# Designing a minibinder for a carboxysome shell protein

The target is a major carboxysome shell protein 1A family protein from Christensenella.

Target sequence: MAKKKETIGTGKARTSAAGQKKMPRVQKKDALGIVECRGITAAIEAADSMVKTANVEVIGSQKIGNALIYTAVIGEVDAVREAVKAGSETAQRLGELYAAHVMTRPDDTIFEIIEIISR

Starting binder: SEVVREIAELVDEIRRIGRDKGRVRNTLGYALMKLIAGEMSPEDAVVFLRRFLERVKEANANN

Modelled complex:
Amino acid sequence: MAKKKETIGTGKARTSAAGQKKMPRVQKKDALGIVECRGITAAIEAADSMVKTANVEVIGSQKIGNALIYTAVIGEVDAVREAVKAGSETAQRLGELYAAHVMTRPDDTIFEIIEIISR
Amino acid sequence: SEVVREIAELVDEIRRIGRDKGRVRNTLGYALMKLIAGEMSPEDAVVFLRRFLERVKEANANN
């Protein structure tokens, strides 16, 4: 049982190599952002706004209920904050913003659970 | 980790036997949103998903 090191959150994207894009590039320094809104049009436009405004990657998007949809992004904390702000503003104009949140040091468990649920 | 594996097993079983696929998706999404918001720990999610799985099994057992 020699676990050494790892790092915090072990959630690092330990396997970001090799020609397969495995999802988690999680990182000890990646932040996680989420925007939840009502309406598919608002959700699509908010996600587009998030990725155009800042250097973030969408790692999951899922409907909750008939009208509620969330989009999750990762990246450096400042980029994630900027993306969530932009996505929230877009969601508010086009639909109904329900939640927006930035988690600056998410546990690796969260990223693994997102992958499990988003498949 | 053990908690992640248990969540994966619960999710797999819920998806396998859950007949209302929309309800399954909504319930899994709810748990994920609570986790991201910090309102539910991974261990809380295990408890929540086990309870949901029990309800799915009960619904299916009605023949």

Every structure and outcome here is a computer prediction, and none has been measured in an experiment.

## Helix 2 and the target's strands

What does I36H do to the starting design, where the binder's I36 rests against target L32, I34 and I114?

Prediction: Computed binding goes down sharply, and the complex cannot be modelled reliably. A polar ring probably suits this hydrophobic patch poorly.

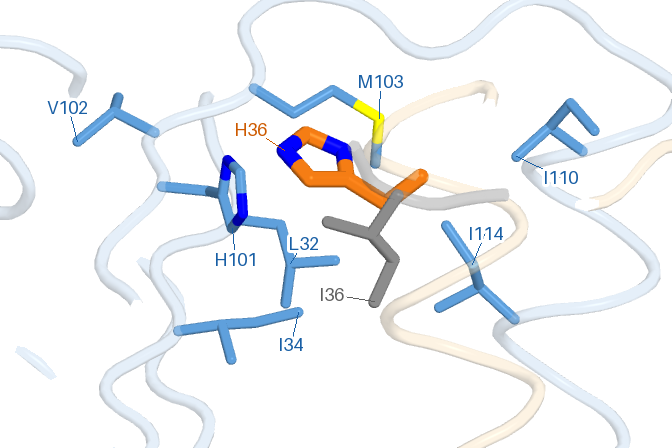
I36H beside target L32, I34 and I114, with the old side chain gray, the new one orange and target residues blue. Dashes in these pictures mark polar contacts in a single prediction; the text goes by what most predictions agree on, which may be fewer bonds.

What about R15K+G29V+M33F? The binder's R15, on helix 1, hydrogen-bonds to the backbone of target I116 and I117. Its G29 grazes target I64, and its M33 lies against target I34, E36, I64 and Y70.

Prediction: This design ranks far lower, with no dependable placement. Lost hydrogen bonds or crowding near target I64 could be responsible, but the changes cannot be separated.

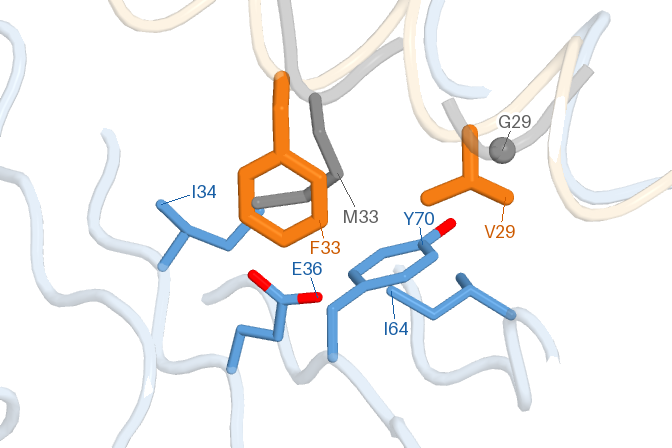
M33F and G29V near target I34, E36, I64 and Y70.

How does V3I+L32K+R51A fare? The binder's L32 touches target Y70, I114 and I117, while its V3 and R51 make no lasting contact.

Prediction: It is predicted to bind worse, and its position is uncertain. A charge among hydrophobic neighbours makes L32K the likeliest cause, though it is not tested alone.

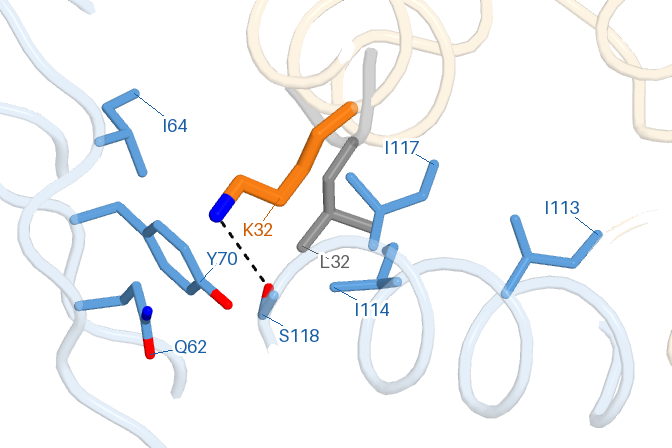
L32K near target Y70, I114 and I117.

What happens with I36M, at the binder position facing target L32, I34 and I114?

Prediction: Computed binding goes up, and this becomes the running best. Methionine keeps those partners and reaches target Y70, perhaps because it is longer and more flexible. The backbone of binder A37 gains a hydrogen bond to target H101, although binder M33 loses target I34 and binder L35 loses target I113.

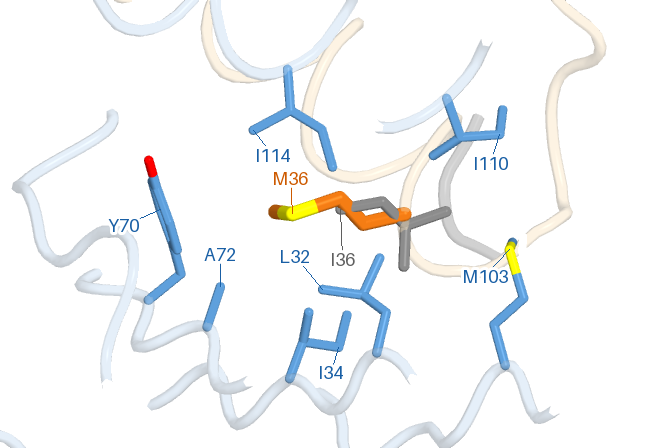
I36M among target L32, I34, Y70 and I114.

What does N26D+L32F+M36I do to the running best? The binder's N26 brushes target I64 and G65, while its L32 and M36 both touch target Y70 and I114, among others.

Prediction: The predicted effect is strongly negative, with no trustworthy arrangement of the chains. The design undoes the methionine gain while adding a bulky ring and a charge, any of which may contribute.

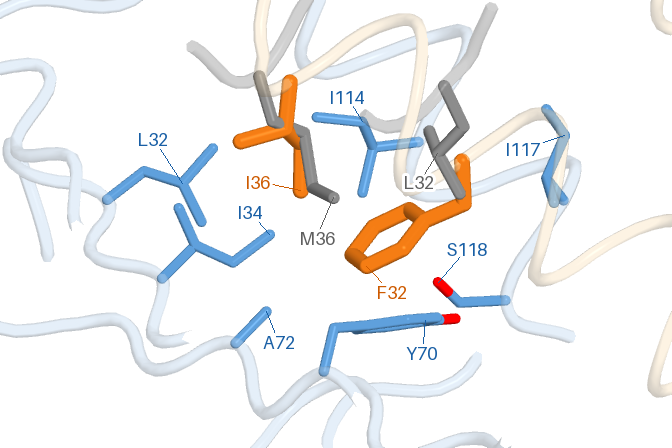
M36I and L32F near target L32, I34, Y70, I114 and I117.

## The target's last helix and tail

What comes of R15M+L35F? In the running best, binder R15 hydrogen-bonds to the backbone of target I116, I117 and R119, despite R119's like charge. Binder L35 lightly touches target M103, I110, I113 and I117.

Prediction: The pair is expected to hurt greatly. The binder shifts, leaving its M15 against target I116 and its F35 against target I110. Binder R5 gains a salt bridge to target E112, but binder L32 loses target Y70. Methionine's side chain cannot donate hydrogen bonds, which may release the end of the target's helix.

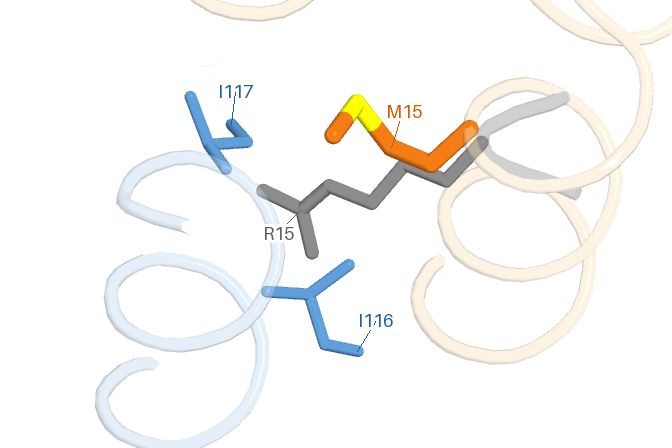
R15M near target I116 and I117, with the old binder laid onto the new pose.

What about R15K+P42E, changing the same arginine along with binder P42, which sits on helix 3 against target I113?

Prediction: Computed binding drops steeply, and no clear binding position emerges. Lysine keeps the charge but may not bridge several backbone oxygens as arginine can. Glutamate beside a hydrophobic residue could also be costly.

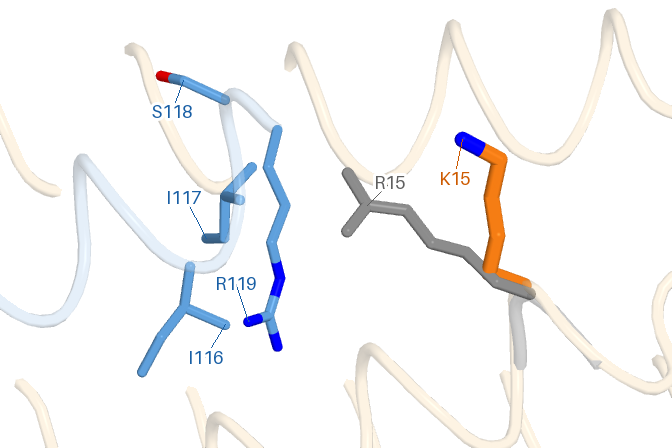
R15K near target I116, I117 and R119, with the variant laid onto the earlier design's pose.

How does R15Y+R25W+N26Q compare? Binder R15 holds the target's terminal backbone, while binder R25 skims target K63 and binder N26 skims target I64 and G65.

Prediction: It ranks much lower and cannot be placed with confidence. Every design replacing R15 has fallen far, suggesting that arginine matters, but each also carries other changes.

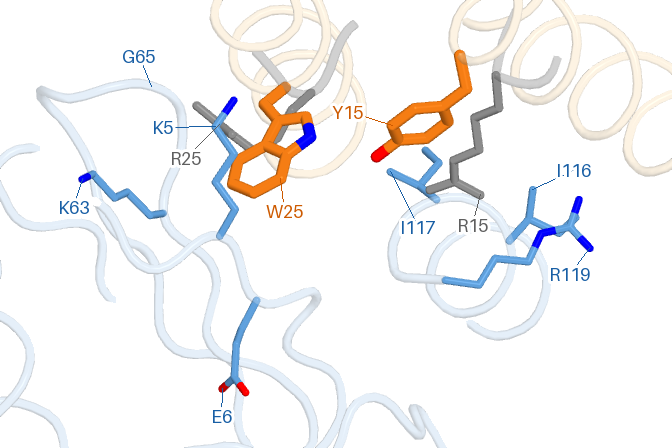
R15Y and R25W near target K63, I116, I117 and R119.

## The middle of the interface

What does M33F+K34M+M36I do? Binder M33 touches target E36, I64 and Y70, binder K34 has no consistent partner, and binder M36 meets target L32, I34, Y70 and I114.

Prediction: It is predicted to bind far worse, with an unresolved placement. Reversing the methionine gain may contribute, as may a rigid ring with no polar group to offer target E36.

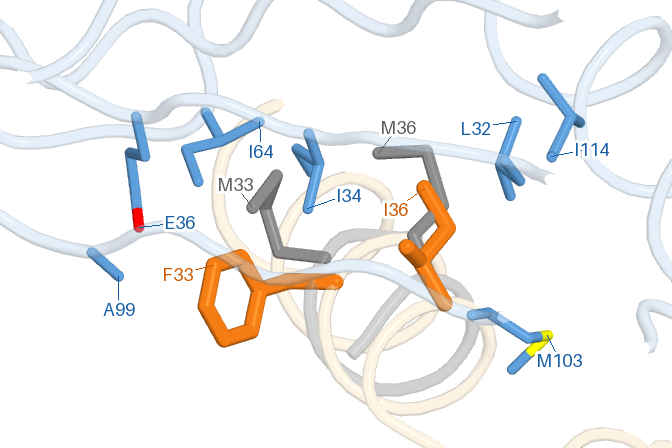
M36I and M33F near target L32, I34, E36, I64 and I114.

What about M33Y alone, where the binder's methionine lies against target E36, I64 and Y70?

Prediction: Computed binding goes down. Tyrosine keeps those contacts, adds target I34 and hydrogen-bonds to target E36, while binder L35 regains target I113. The bond from binder A37 to target H101 disappears, so the ring may disturb the neighbouring fit.

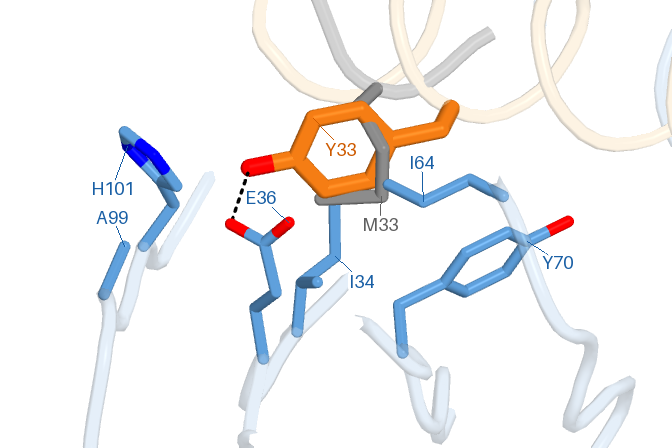
M33Y near target I34, E36, I64, Y70 and H101.

What follows from M36E, given the binder methionine's contacts with target L32, I34, Y70 and I114?

Prediction: The predicted effect is large and negative, and no reliable complex forms in the model. Burying a carboxylate here probably strips it of water without supplying a charged partner.

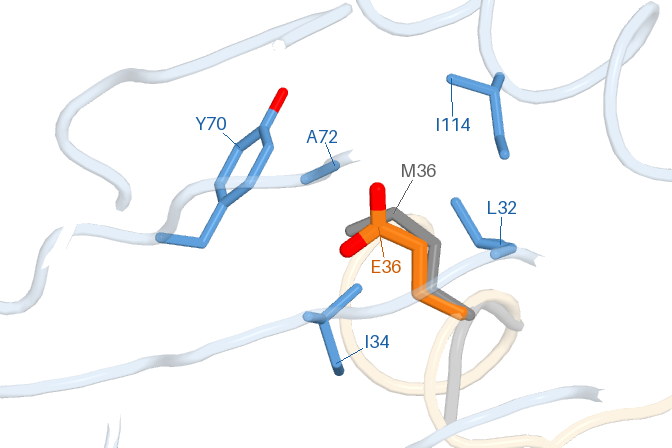
M36E near target L32, I34, Y70 and I114, with the variant laid onto the earlier design's pose.

How does L35E fare, when binder L35 only brushes target M103, I110, I113 and I117?

Prediction: This design ranks far lower, and its docking is uncertain. Even a light contact may sit in surroundings too hydrophobic for a charge.

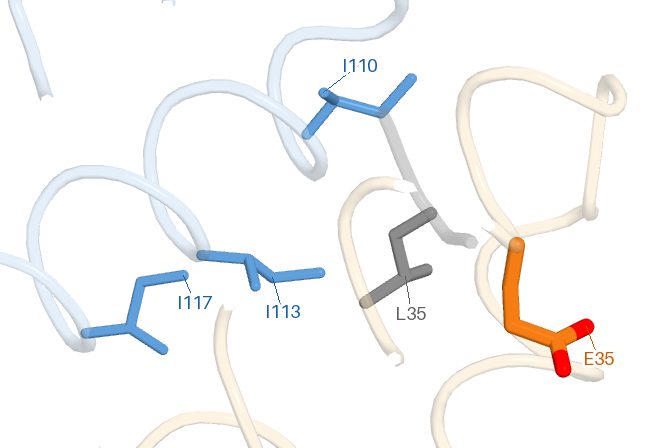
L35E beside target I110, I113 and I117.

## The edges of the interface

What does I7A+N26Q do? Binder I7, on helix 1, leans on target I113, and binder N26, on helix 2, grazes target I64 and G65.

Prediction: The design is predicted to bind better and becomes the running best. Both new residues keep the old partners. Binder L35 gains target I113, while binder R15 loses its bond to target I116. Alanine may leave room for L35, and glutamine generally favors helices more than asparagine does, but neither change can be credited alone.

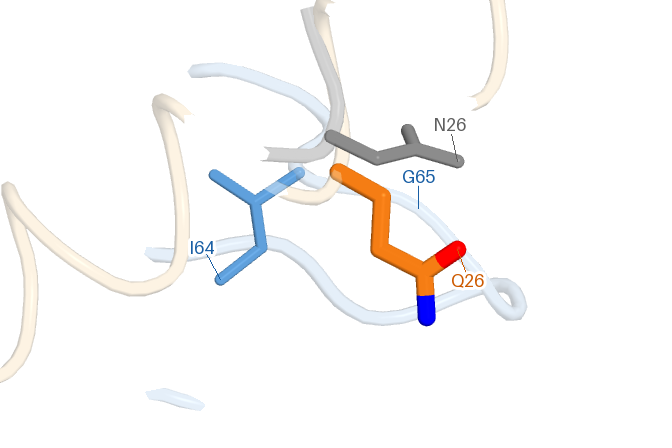
N26Q beside target I64 and G65.

What about Q26D, at the binder glutamine that just reaches target I64 and G65?

Prediction: It is expected to hurt. Aspartate makes the same light contacts, but the bond between binder A37 and target H101 is lost. The local contacts do not explain the decline.

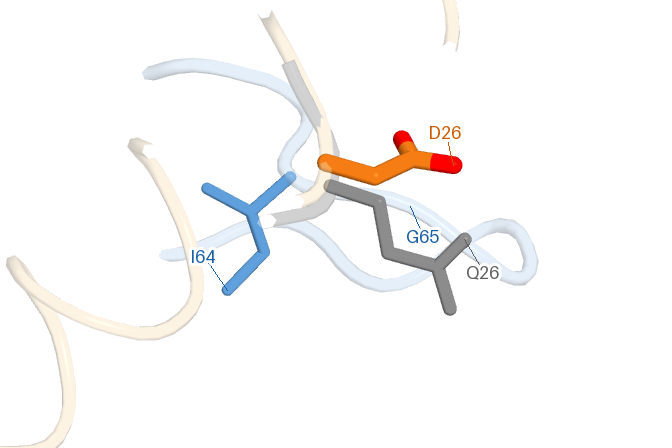
Q26D beside target I64 and G65.

## The patch around target I34, Y70 and I114

What does M36I do by itself, with binder M36 resting on target L32, I34, Y70 and I114?

Prediction: Computed binding falls a long way. The binder shifts, and its isoleucine meets target I34, H101 and M103. Binder A8, L35 and A37 lose their respective contacts with target I116, I113 and H101. With these neighbours, the shorter, branched side chain seems unable to preserve the fit.

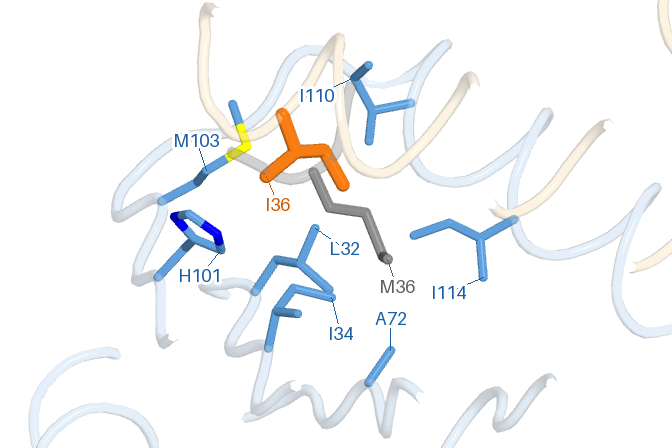
M36I near target L32, I34, H101, M103 and I114.

How does L32Q+M33Y compare? Binder L32 touches target Y70, I114 and I117, and binder M33 touches target E36, I64 and Y70.

Prediction: It ranks lower. Binder Q32 keeps leucine's partners and hydrogen-bonds to target Y70, S118 and the backbone of I114, while binder Y33 bonds to target E36. Binder A37 again loses target H101. The new bonds may not repay the cost of burying polar groups in this arrangement.

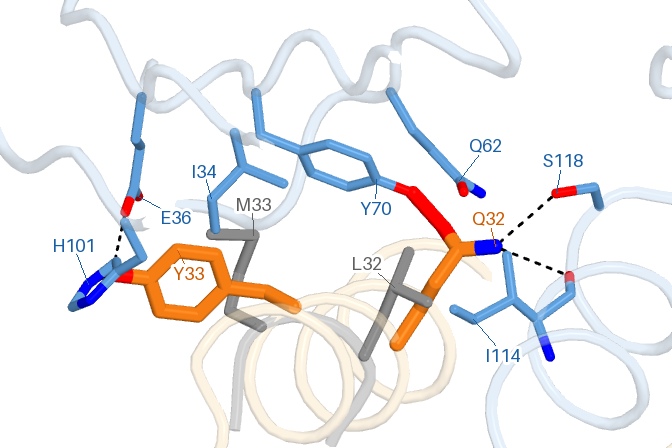
L32Q and M33Y near target E36, Y70, I114 and S118.

What about Q26N+M36R+P42A? Binder Q26 skims target I64 and G65, binder M36 occupies the hydrophobic patch, and binder P42 contacts target T109, I110 and I113.

Prediction: The changes are expected to hurt badly, and the binder finds no convincing position. A buried arginine is the main suspect, in keeping with histidine and glutamate here, though the other changes may contribute.

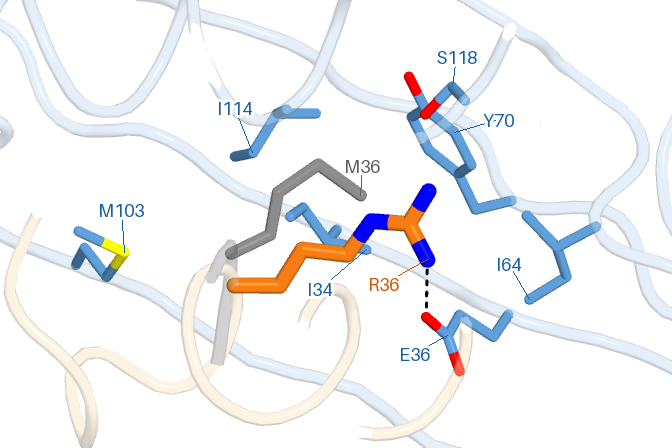
M36R near target I34, Y70 and I114.

What happens with L32Q+M33Y+M36I? All three original binder residues touch target Y70, with binder L32 and M36 also sharing target I114 and binder M33 reaching target E36 and I64.

Prediction: Computed binding goes up, giving a new running best. Binder Q32 hydrogen-bonds to target Y70 and S118, binder Y33 bonds to target E36, and binder I36 nestles against target L32, G33, I34 and I114. The backbone of binder G29 gains a bond to target Y70, although the bond to target H101 is lost.

Both M36I and L32Q+M33Y ranked lower on this same background, so the predicted gain depends on combining them. Isoleucine, which does not reach target Y70, may leave room for the polar network around it.

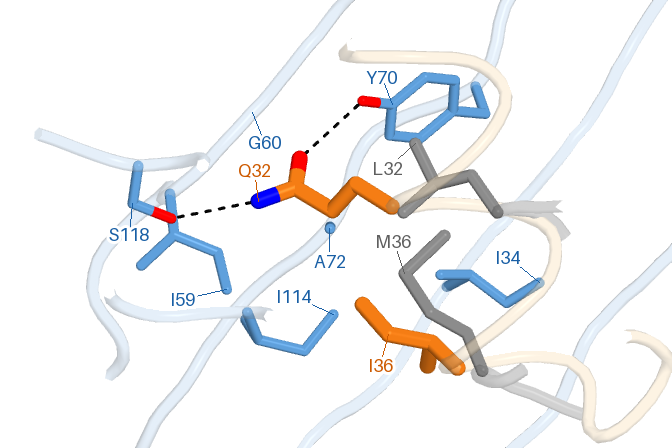
M36I and L32Q near target I34, Y70, I114 and S118.

What does Q32K+I36L do? Binder Q32 hydrogen-bonds to target Y70 and S118, and binder I36 sits against target L32, G33, I34 and I114.

Prediction: The predicted effect is negative. Lysine keeps the bond to target S118, but binder positions 29 and 32 both lose their bonds to target Y70. Leucine touches target Y70 and A72 while giving up G33 and I34. Either change could be disrupting the network.

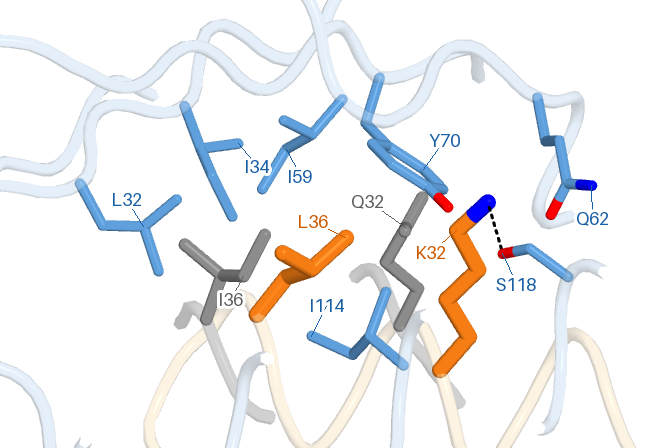
I36L and Q32K near target L32, I34, Y70, I114 and S118.

## What the target wants from a binder

The best design overall carries I7A+N26Q+L32Q+M33Y, with position 36 back at isoleucine. It is predicted to bind far better than the start, and its interface is modelled with confidence.

Final binder: SEVVREAAELVDEIRRIGRDKGRVRQTLGYAQYKLIAGEMSPEDAVVFLRRFLERVKEANANN

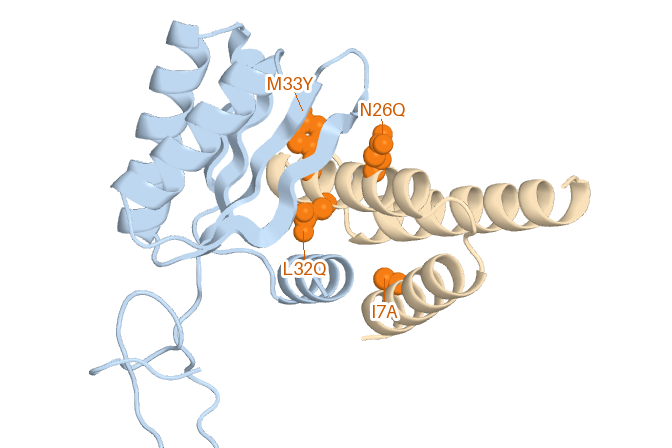
The final complex, with the target pale blue, the binder pale orange and side chains that differ from the start as orange spheres.

The predictions favor a hydrophobic residue at binder position 36, facing target L32, I34 and I114. Methionine is preferred beside binder L32 and M33. Isoleucine is preferred beside binder Q32 and Y33, which hydrogen-bond to target Y70, S118 and E36, so these three positions are best chosen together.

Along the target's last helix, the predictions favor nonpolar contacts from binder V4, A7, A8, V11, L35 and P42. They also support keeping binder R15 for the target's terminal backbone, though it is never changed alone, and glutamine over aspartate at binder position 26.

They disfavor charges at binder positions 35 and 36, histidine at 36 and, less certainly, lysine at 32. Extra hydrogen bonds appear to improve predicted binding only when the surrounding side chains fit with them.